The site on this target, a DUF1934 domain-containing protein from Streptococcus sp. DD12, posed a mixed chemical problem. Its strands and loops presented hydrophobic side chains alongside several glutamates and arginines, so a binder had to cover greasy surface while accommodating both signs of charge.

Target sequence: MNTEIDVIEEVYQGEVVEKGATLYLRYRNQENEQVVLKGSDQEWVMSRFSRPKSIMRFSVEGLTQSFFVTHQGQLPIYIQTQSLVYEKNRSQVSMSYSLYLDAEGQEELAHYDLLVSWGNF

Starting nanobody (VHH): QVQLVESGGGLVQAGGSLRLACIASGRGFEFYDFAWFRQAPGKEREFVAAIKGFDSTTYYGESVKGRFTISRDNAKNTVYLQMNRLKPEDTAVYFCAARLVTRDGIRDPRRYDFWGQGTQVTVSS

Computed backbone of the complex, before any changes:
């Protein structure tokens, strides 16, 4: 039985900075928007400087409130992180998560798997 | 999760016009970016147009810029593609696609998670 999974792989030039226990990753995507990932053992935050700006928070300790910054104000979105694995010795972080319109998690809008690796290539 | 149904395709003479509609079901319409892609036989899927959630910023492929207009009607949960001055090379199956506004790569079909079944547009010379 063959199973095909669509995988998007992209490589960017970026910066890696460690401040204490927190790692910061910064790059510009294909639209030239700044993306900042920061995190540690149990929590990561991904900020994409787009319209709307998105600030997504990932934590295995439950549903987290994230938001979009629009010209009409901040609009909440909720993230359930099913897995978050940070392997500093492998320069990798991976997460599996779902997005919801409400804090009760009643209707899933989307589900994503994300793997981020960094290093000198 | 959002489900997409296209309509409005058909046969039209060169120089004519068609309006495609994409009806989205499900909650959270304004949280989605929508795009139209097209695929002619034997060719790769081509970006046609996109419209962002919230601020409705529009994007167009070079081959359709100035001739096609994408729009959205949040009250009807519908996205439109107005196609003017159609040419035989516009002949393709047109697909509506959607993704959450949290994604980047608005022209990249791999960045769209939800797809309609497609509607055929045929432009005769």

All structures were computed, and every verdict on binding was a prediction rather than a measurement. Each variant was built from the reference, the best design up to that point. Numbering runs sequentially along each chain, without antibody conventions.

## Variant 1: G105→T

Predicted affinity after G105→T showed no departure from the reference, and the substitution was set aside. Glycine and threonine at this CDR3 position both made a backbone hydrogen bond to target E31, an interaction that needs no particular side chain.

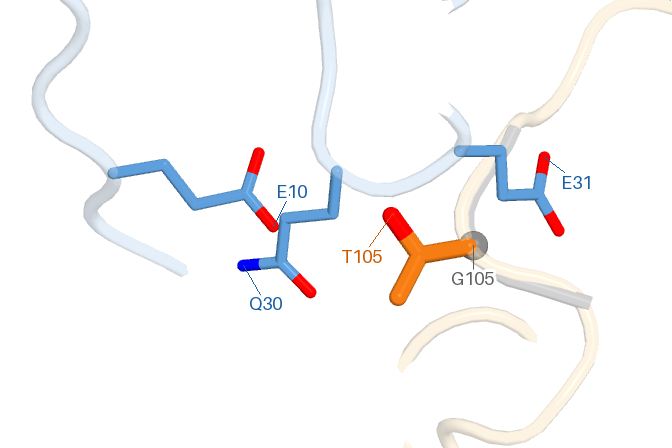
G105→T near target E10, Q30 and E31, with the old side chain gray, the new one orange and target residues blue. Here and below, any dashes link polar atoms that lie close in one sampled model; the text goes by what most predictions agree on, which may be fewer bonds.

## Variant 2: R27→K

The R27→K variant was predicted to bind neither more nor less strongly, so the reference stood. In CDR1, arginine had packed against target L101 and E107 and formed salt bridges with target D102 and E107. Lysine kept only the E107 packing, suggesting that those exposed charge pairs contributed little.

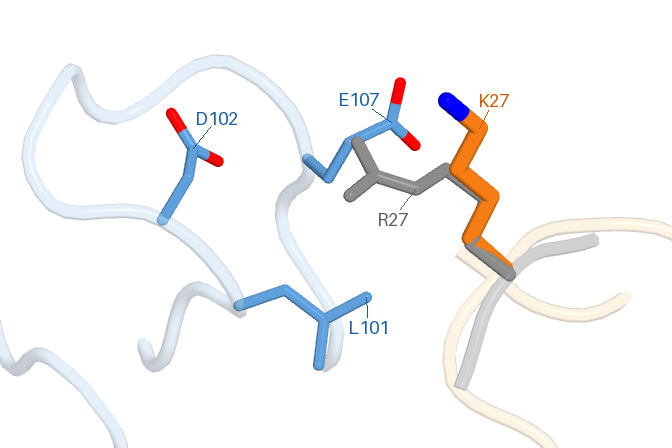
R27→K near target L101, D102 and E107.

## Variant 3: L100→Y

Modelled binding deteriorated after L100→Y, which was discarded. The CDR3 leucine had rested on target L99, L109 and A110, whereas tyrosine reached only L109. Binder R27 also lost its contacts with target L101 and D102. A rigid, polar-tipped ring probably fitted this aliphatic patch poorly.

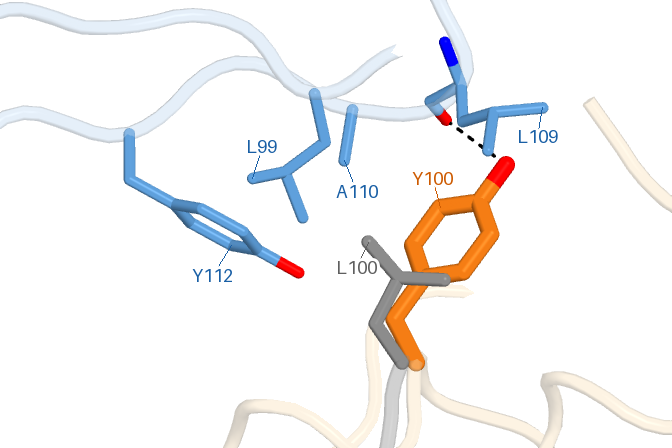
L100→Y near target L99, L109, A110 and Y112.

## Variant 4: Y32→K + T102→L + R103→K

Predicted affinity fell sharply with Y32→K + T102→L + R103→K, and the reference stayed. Binder Y32, in CDR1, had hydrogen-bonded to the backbone of target L109. In CDR3, T102 and R103 had both bonded through their backbones to target R48, with T102 covering target M56 and F68, and R103 lying against target Y112. The variant could not be placed reliably on the target, so its contacts offered no explanation.

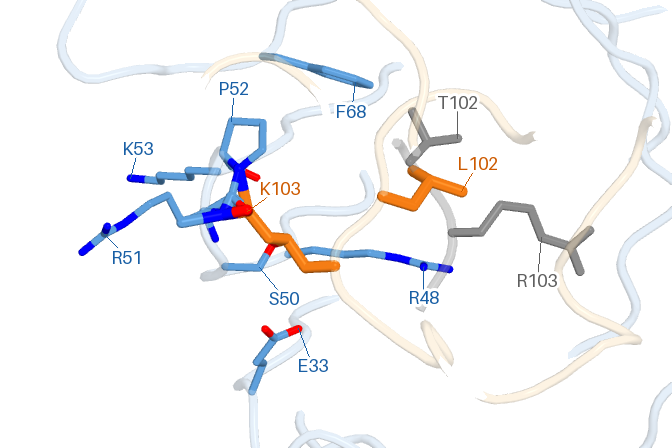
T102→L and R103→K near target E33, R48, P52 and F68.

## Variant 5: R111→Y

The R111→Y variant was predicted to be the stronger binder and became the reference. This CDR3 arginine had packed on target I8 and formed a salt bridge with target E10. Tyrosine kept the packing and hydrogen-bonded to E10 instead, while binder R110 took over the salt bridge. Binder D104 gained a salt bridge with target R48 but approached target E33, and binder R103 lost its backbone bond to R48. The ring plausibly suited a spot where hydrophobic surface adjoined a carboxylate.

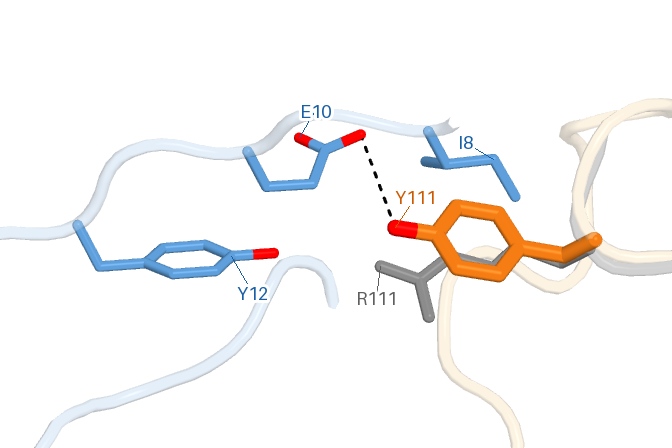
R111→Y near target I8, E10 and Y12.

## Variant 6: L100→M

Computed binding remained comparable after L100→M, and leucine stayed. Methionine preserved the packing on target L99, L109 and A110, and added both packing and a backbone hydrogen bond with target Y112. Its flexible chain apparently fitted where tyrosine had not, although the extra contacts brought no predicted gain.

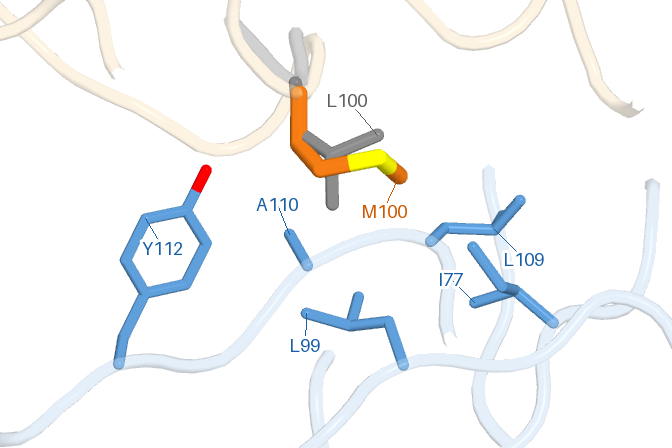
L100→M near target L99, L109, A110 and Y112.

## Variant 7: F54→W + R103→K + D113→E

Predicted affinity declined with F54→W + R103→K + D113→E, so none was kept. In CDR2, phenylalanine had contacted target P52, F68, T70 and L75, but tryptophan retained only T70. In CDR3, K103 merely grazed target Y112, on which arginine had packed, while E113 preserved aspartate's hydrogen bond and packing with Y112. Poorer packing at 54 or 103 was a plausible cause, though neither was tested alone.

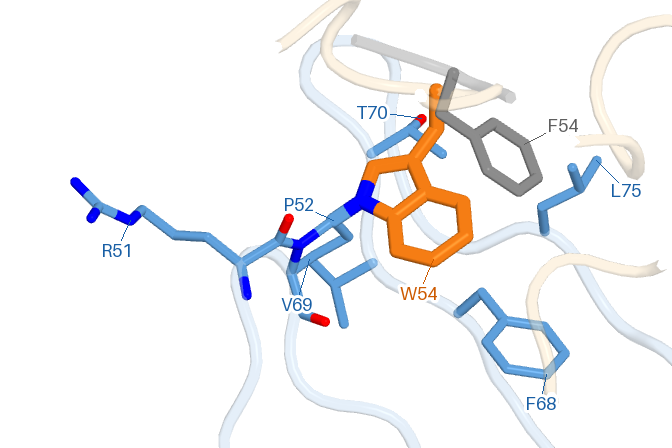
F54→W near target P52, F68, T70 and L75.

## Variant 8: G105→M

The G105→M variant was expected to bind about as well as the reference and was not adopted. Methionine kept the backbone bond to target E31 and added packing on target Q30 and E31, while binder R110 lost its salt bridge with target E10. As with threonine, the backbone seemed to matter more than the side chain.

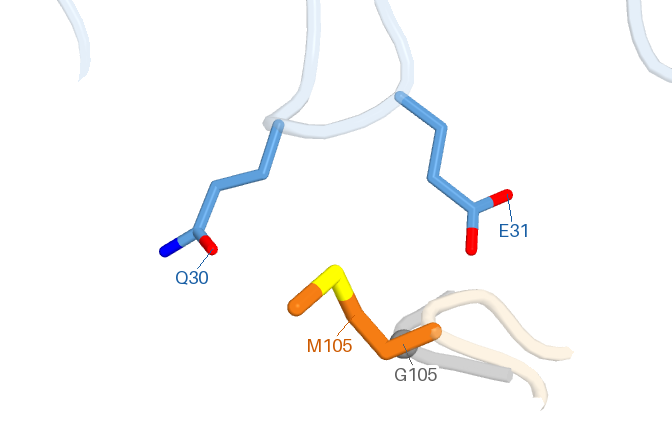
G105→M near target Q30 and E31.

## Variant 9: D55→E

Modelled binding was essentially unchanged after D55→E, leaving the reference in place. The CDR2 aspartate had formed a salt bridge with target R51, whereas the longer glutamate simply packed against it. This charge pair, too, appeared dispensable.

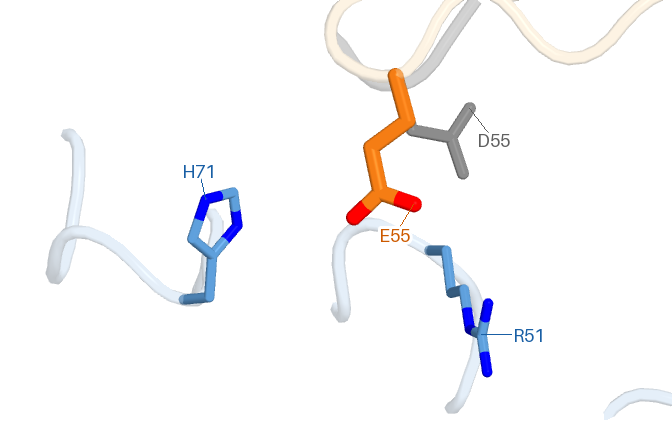
D55→E near target R51 and H71.

## Variant 10: R27→S + K52→Y + F54→L

Predicted affinity dropped with R27→S + K52→Y + F54→L, and the set was discarded. Serine exchanged arginine's packing on target L101 and E107, and its salt bridge with target D102, for a hydrogen bond to E107. At CDR2 position 52, lysine had brushed target R51, and tyrosine only brushed target E31. Leucine at 54 held target P52 and F68 but lost T70 and L75. Smaller side chains at 27 and 54 may have left too much surface uncovered.

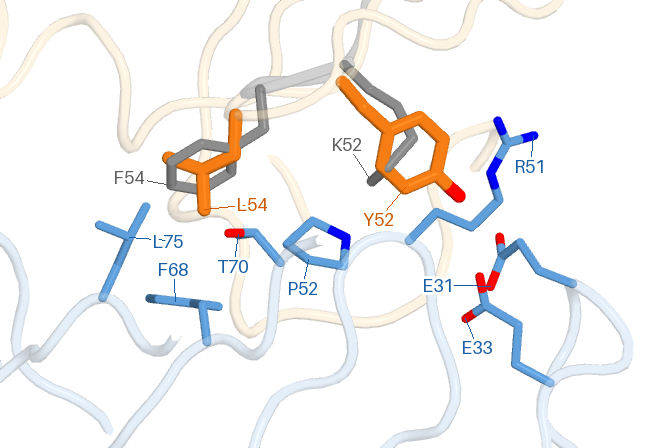
F54→L and K52→Y near target E31, R51, P52, F68, T70 and L75.

## Variant 11: D108→R

The D108→R variant was computed to be neither stronger nor weaker, so aspartate remained. Reversing this CDR3 charge replaced a close approach to the like-charged target E10 with a salt bridge, and added a hydrogen bond to target Q30. However, binder R110 lost its own bridge to E10, and binder D104 its bridge to target R48. The gains and losses may have cancelled.

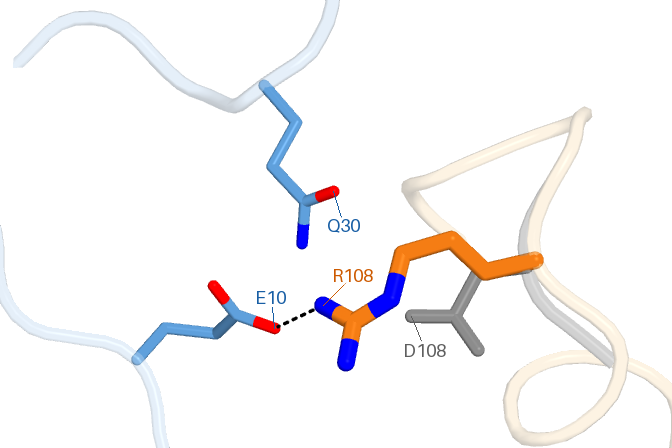
D108→R near target E10 and Q30.

## Variant 12: L100→Y + V101→I + F114→M

Predicted binding weakened after L100→Y + V101→I + F114→M, all in CDR3, and the reference held. Tyrosine again kept target L109 while losing L99 and A110. Isoleucine packed on target F68 as valine had, and methionine lost phenylalanine's faint touch on L109. Because L100→Y had been unfavorable alone, it was the likeliest cause.

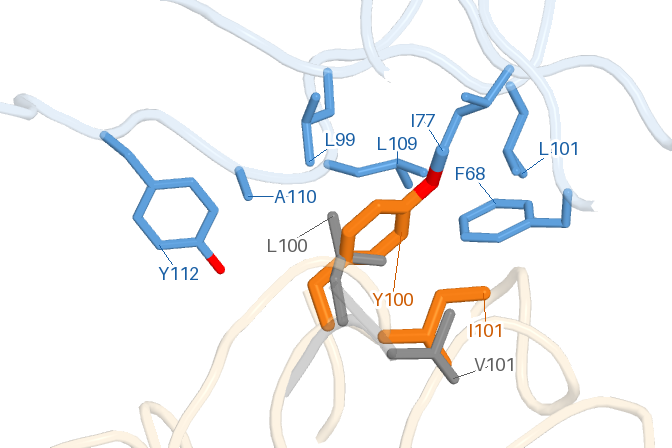
L100→Y and V101→I near target F68, L99, L109 and A110.

## Variant 13: F31→Y + L100→V + D104→P

Predicted affinity rose with F31→Y + L100→V + D104→P, which became the reference. In CDR1, phenylalanine had packed on target F68, L75, I77 and L101. Tyrosine kept I77 and L101, reached target L109 and hydrogen-bonded to the backbone of target P76. Valine retained target L99 and L109 but released A110.

Proline packed on target R48, giving up aspartate's salt bridge there and its contacts with target N29, but also removing a negative charge near target E31 and E33. The new hydrogen bond, reduced repulsion or a stiffer CDR3 could each have helped, and their effects were not separated.

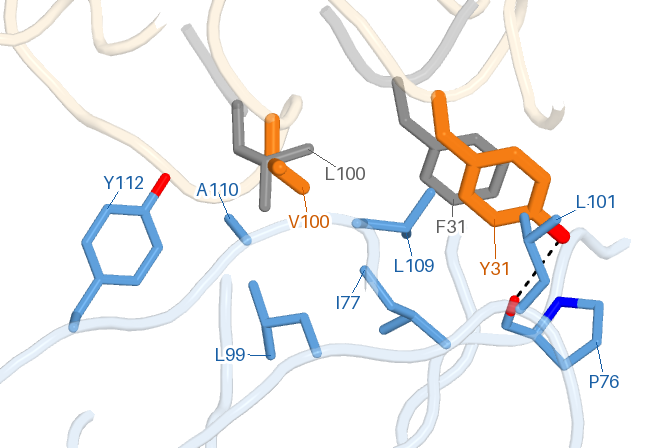
F31→Y and L100→V near target P76, I77, L99, L101 and L109.

## Variant 14: R27→Y

The R27→Y variant was modelled as the stronger binder and replaced the reference. Tyrosine lost arginine's packing on target L101 and its salt bridge with target E107, but still lay against E107 and hydrogen-bonded to the backbone of target E108. As the lysine variant had hinted, salt bridges seemed unnecessary here, and a ring with a hydrogen-bonding tip apparently served better.

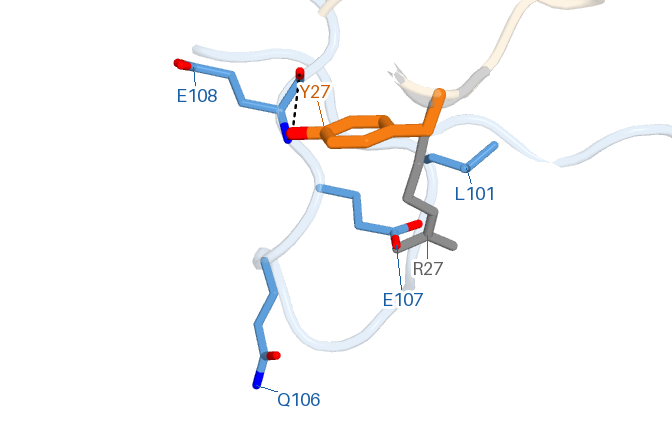
R27→Y near target L101, E107 and E108.

## Variant 15: Y27→F + F54→Y + P104→G

Computed binding deteriorated greatly after Y27→F + F54→Y + P104→G, so none was retained. Phenylalanine at 27 packed on target L101 and E107 but lacked the hydroxyl to bond with target E108. Tyrosine at 54 kept target P52 and T70 while trading F68 and L75 for R51 and V69. Glycine made only glancing contact with target R48, where proline had packed, and probably loosened the loop. Any of these could have contributed.

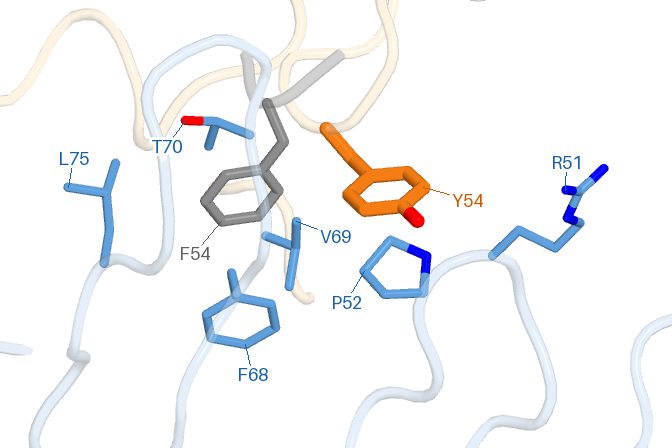
F54→Y near target R51, P52, F68, V69, T70 and L75.

## What the target asked of a binder

The best design carried R27→Y + F31→Y + L100→V + D104→P + R111→Y. It had a confidently modelled interface and was predicted to bind far better than the starting nanobody.

Final sequence: QVQLVESGGGLVQAGGSLRLACIASGYGFEYYDFAWFRQAPGKEREFVAAIKGFDSTTYYGESVKGRFTISRDNAKNTVYLQMNRLKPEDTAVYFCAARVVTRPGIRDPRYYDFWGQGTQVTVSS

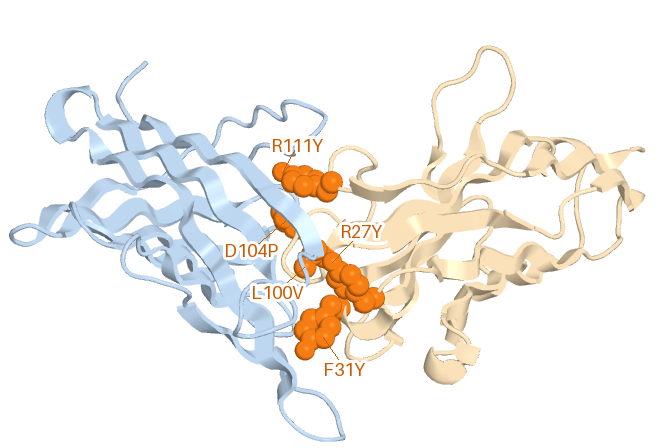
The final complex, with the target pale blue, the binder pale orange and side chains that differ from the start as orange spheres.

The predictions favored tyrosines that combined packing with a hydrogen bond: binder Y27 at target E107 and E108, and binder Y111 at target I8 and E10, each supported by a single substitution. Binder Y31, bonded to the backbone of target P76, fitted that pattern but arrived together with V100 and with P104, which rested on target R48.

They also favored an aliphatic side chain at binder position 100, against target L99 and L109, and retaining binder F54 against target P52, F68, T70 and L75. Binder Y32, T102, R103 and D113 held target L109, M56, F68, R48 and Y112 between them, although their individual importance was untested.

The choices to avoid were tyrosine at 100 and, less certainly, replacing F54, which was only tried in combinations. Adding bulk at binder position 105, lengthening the acid at 55 or reversing the charge at 108 offered no predicted benefit.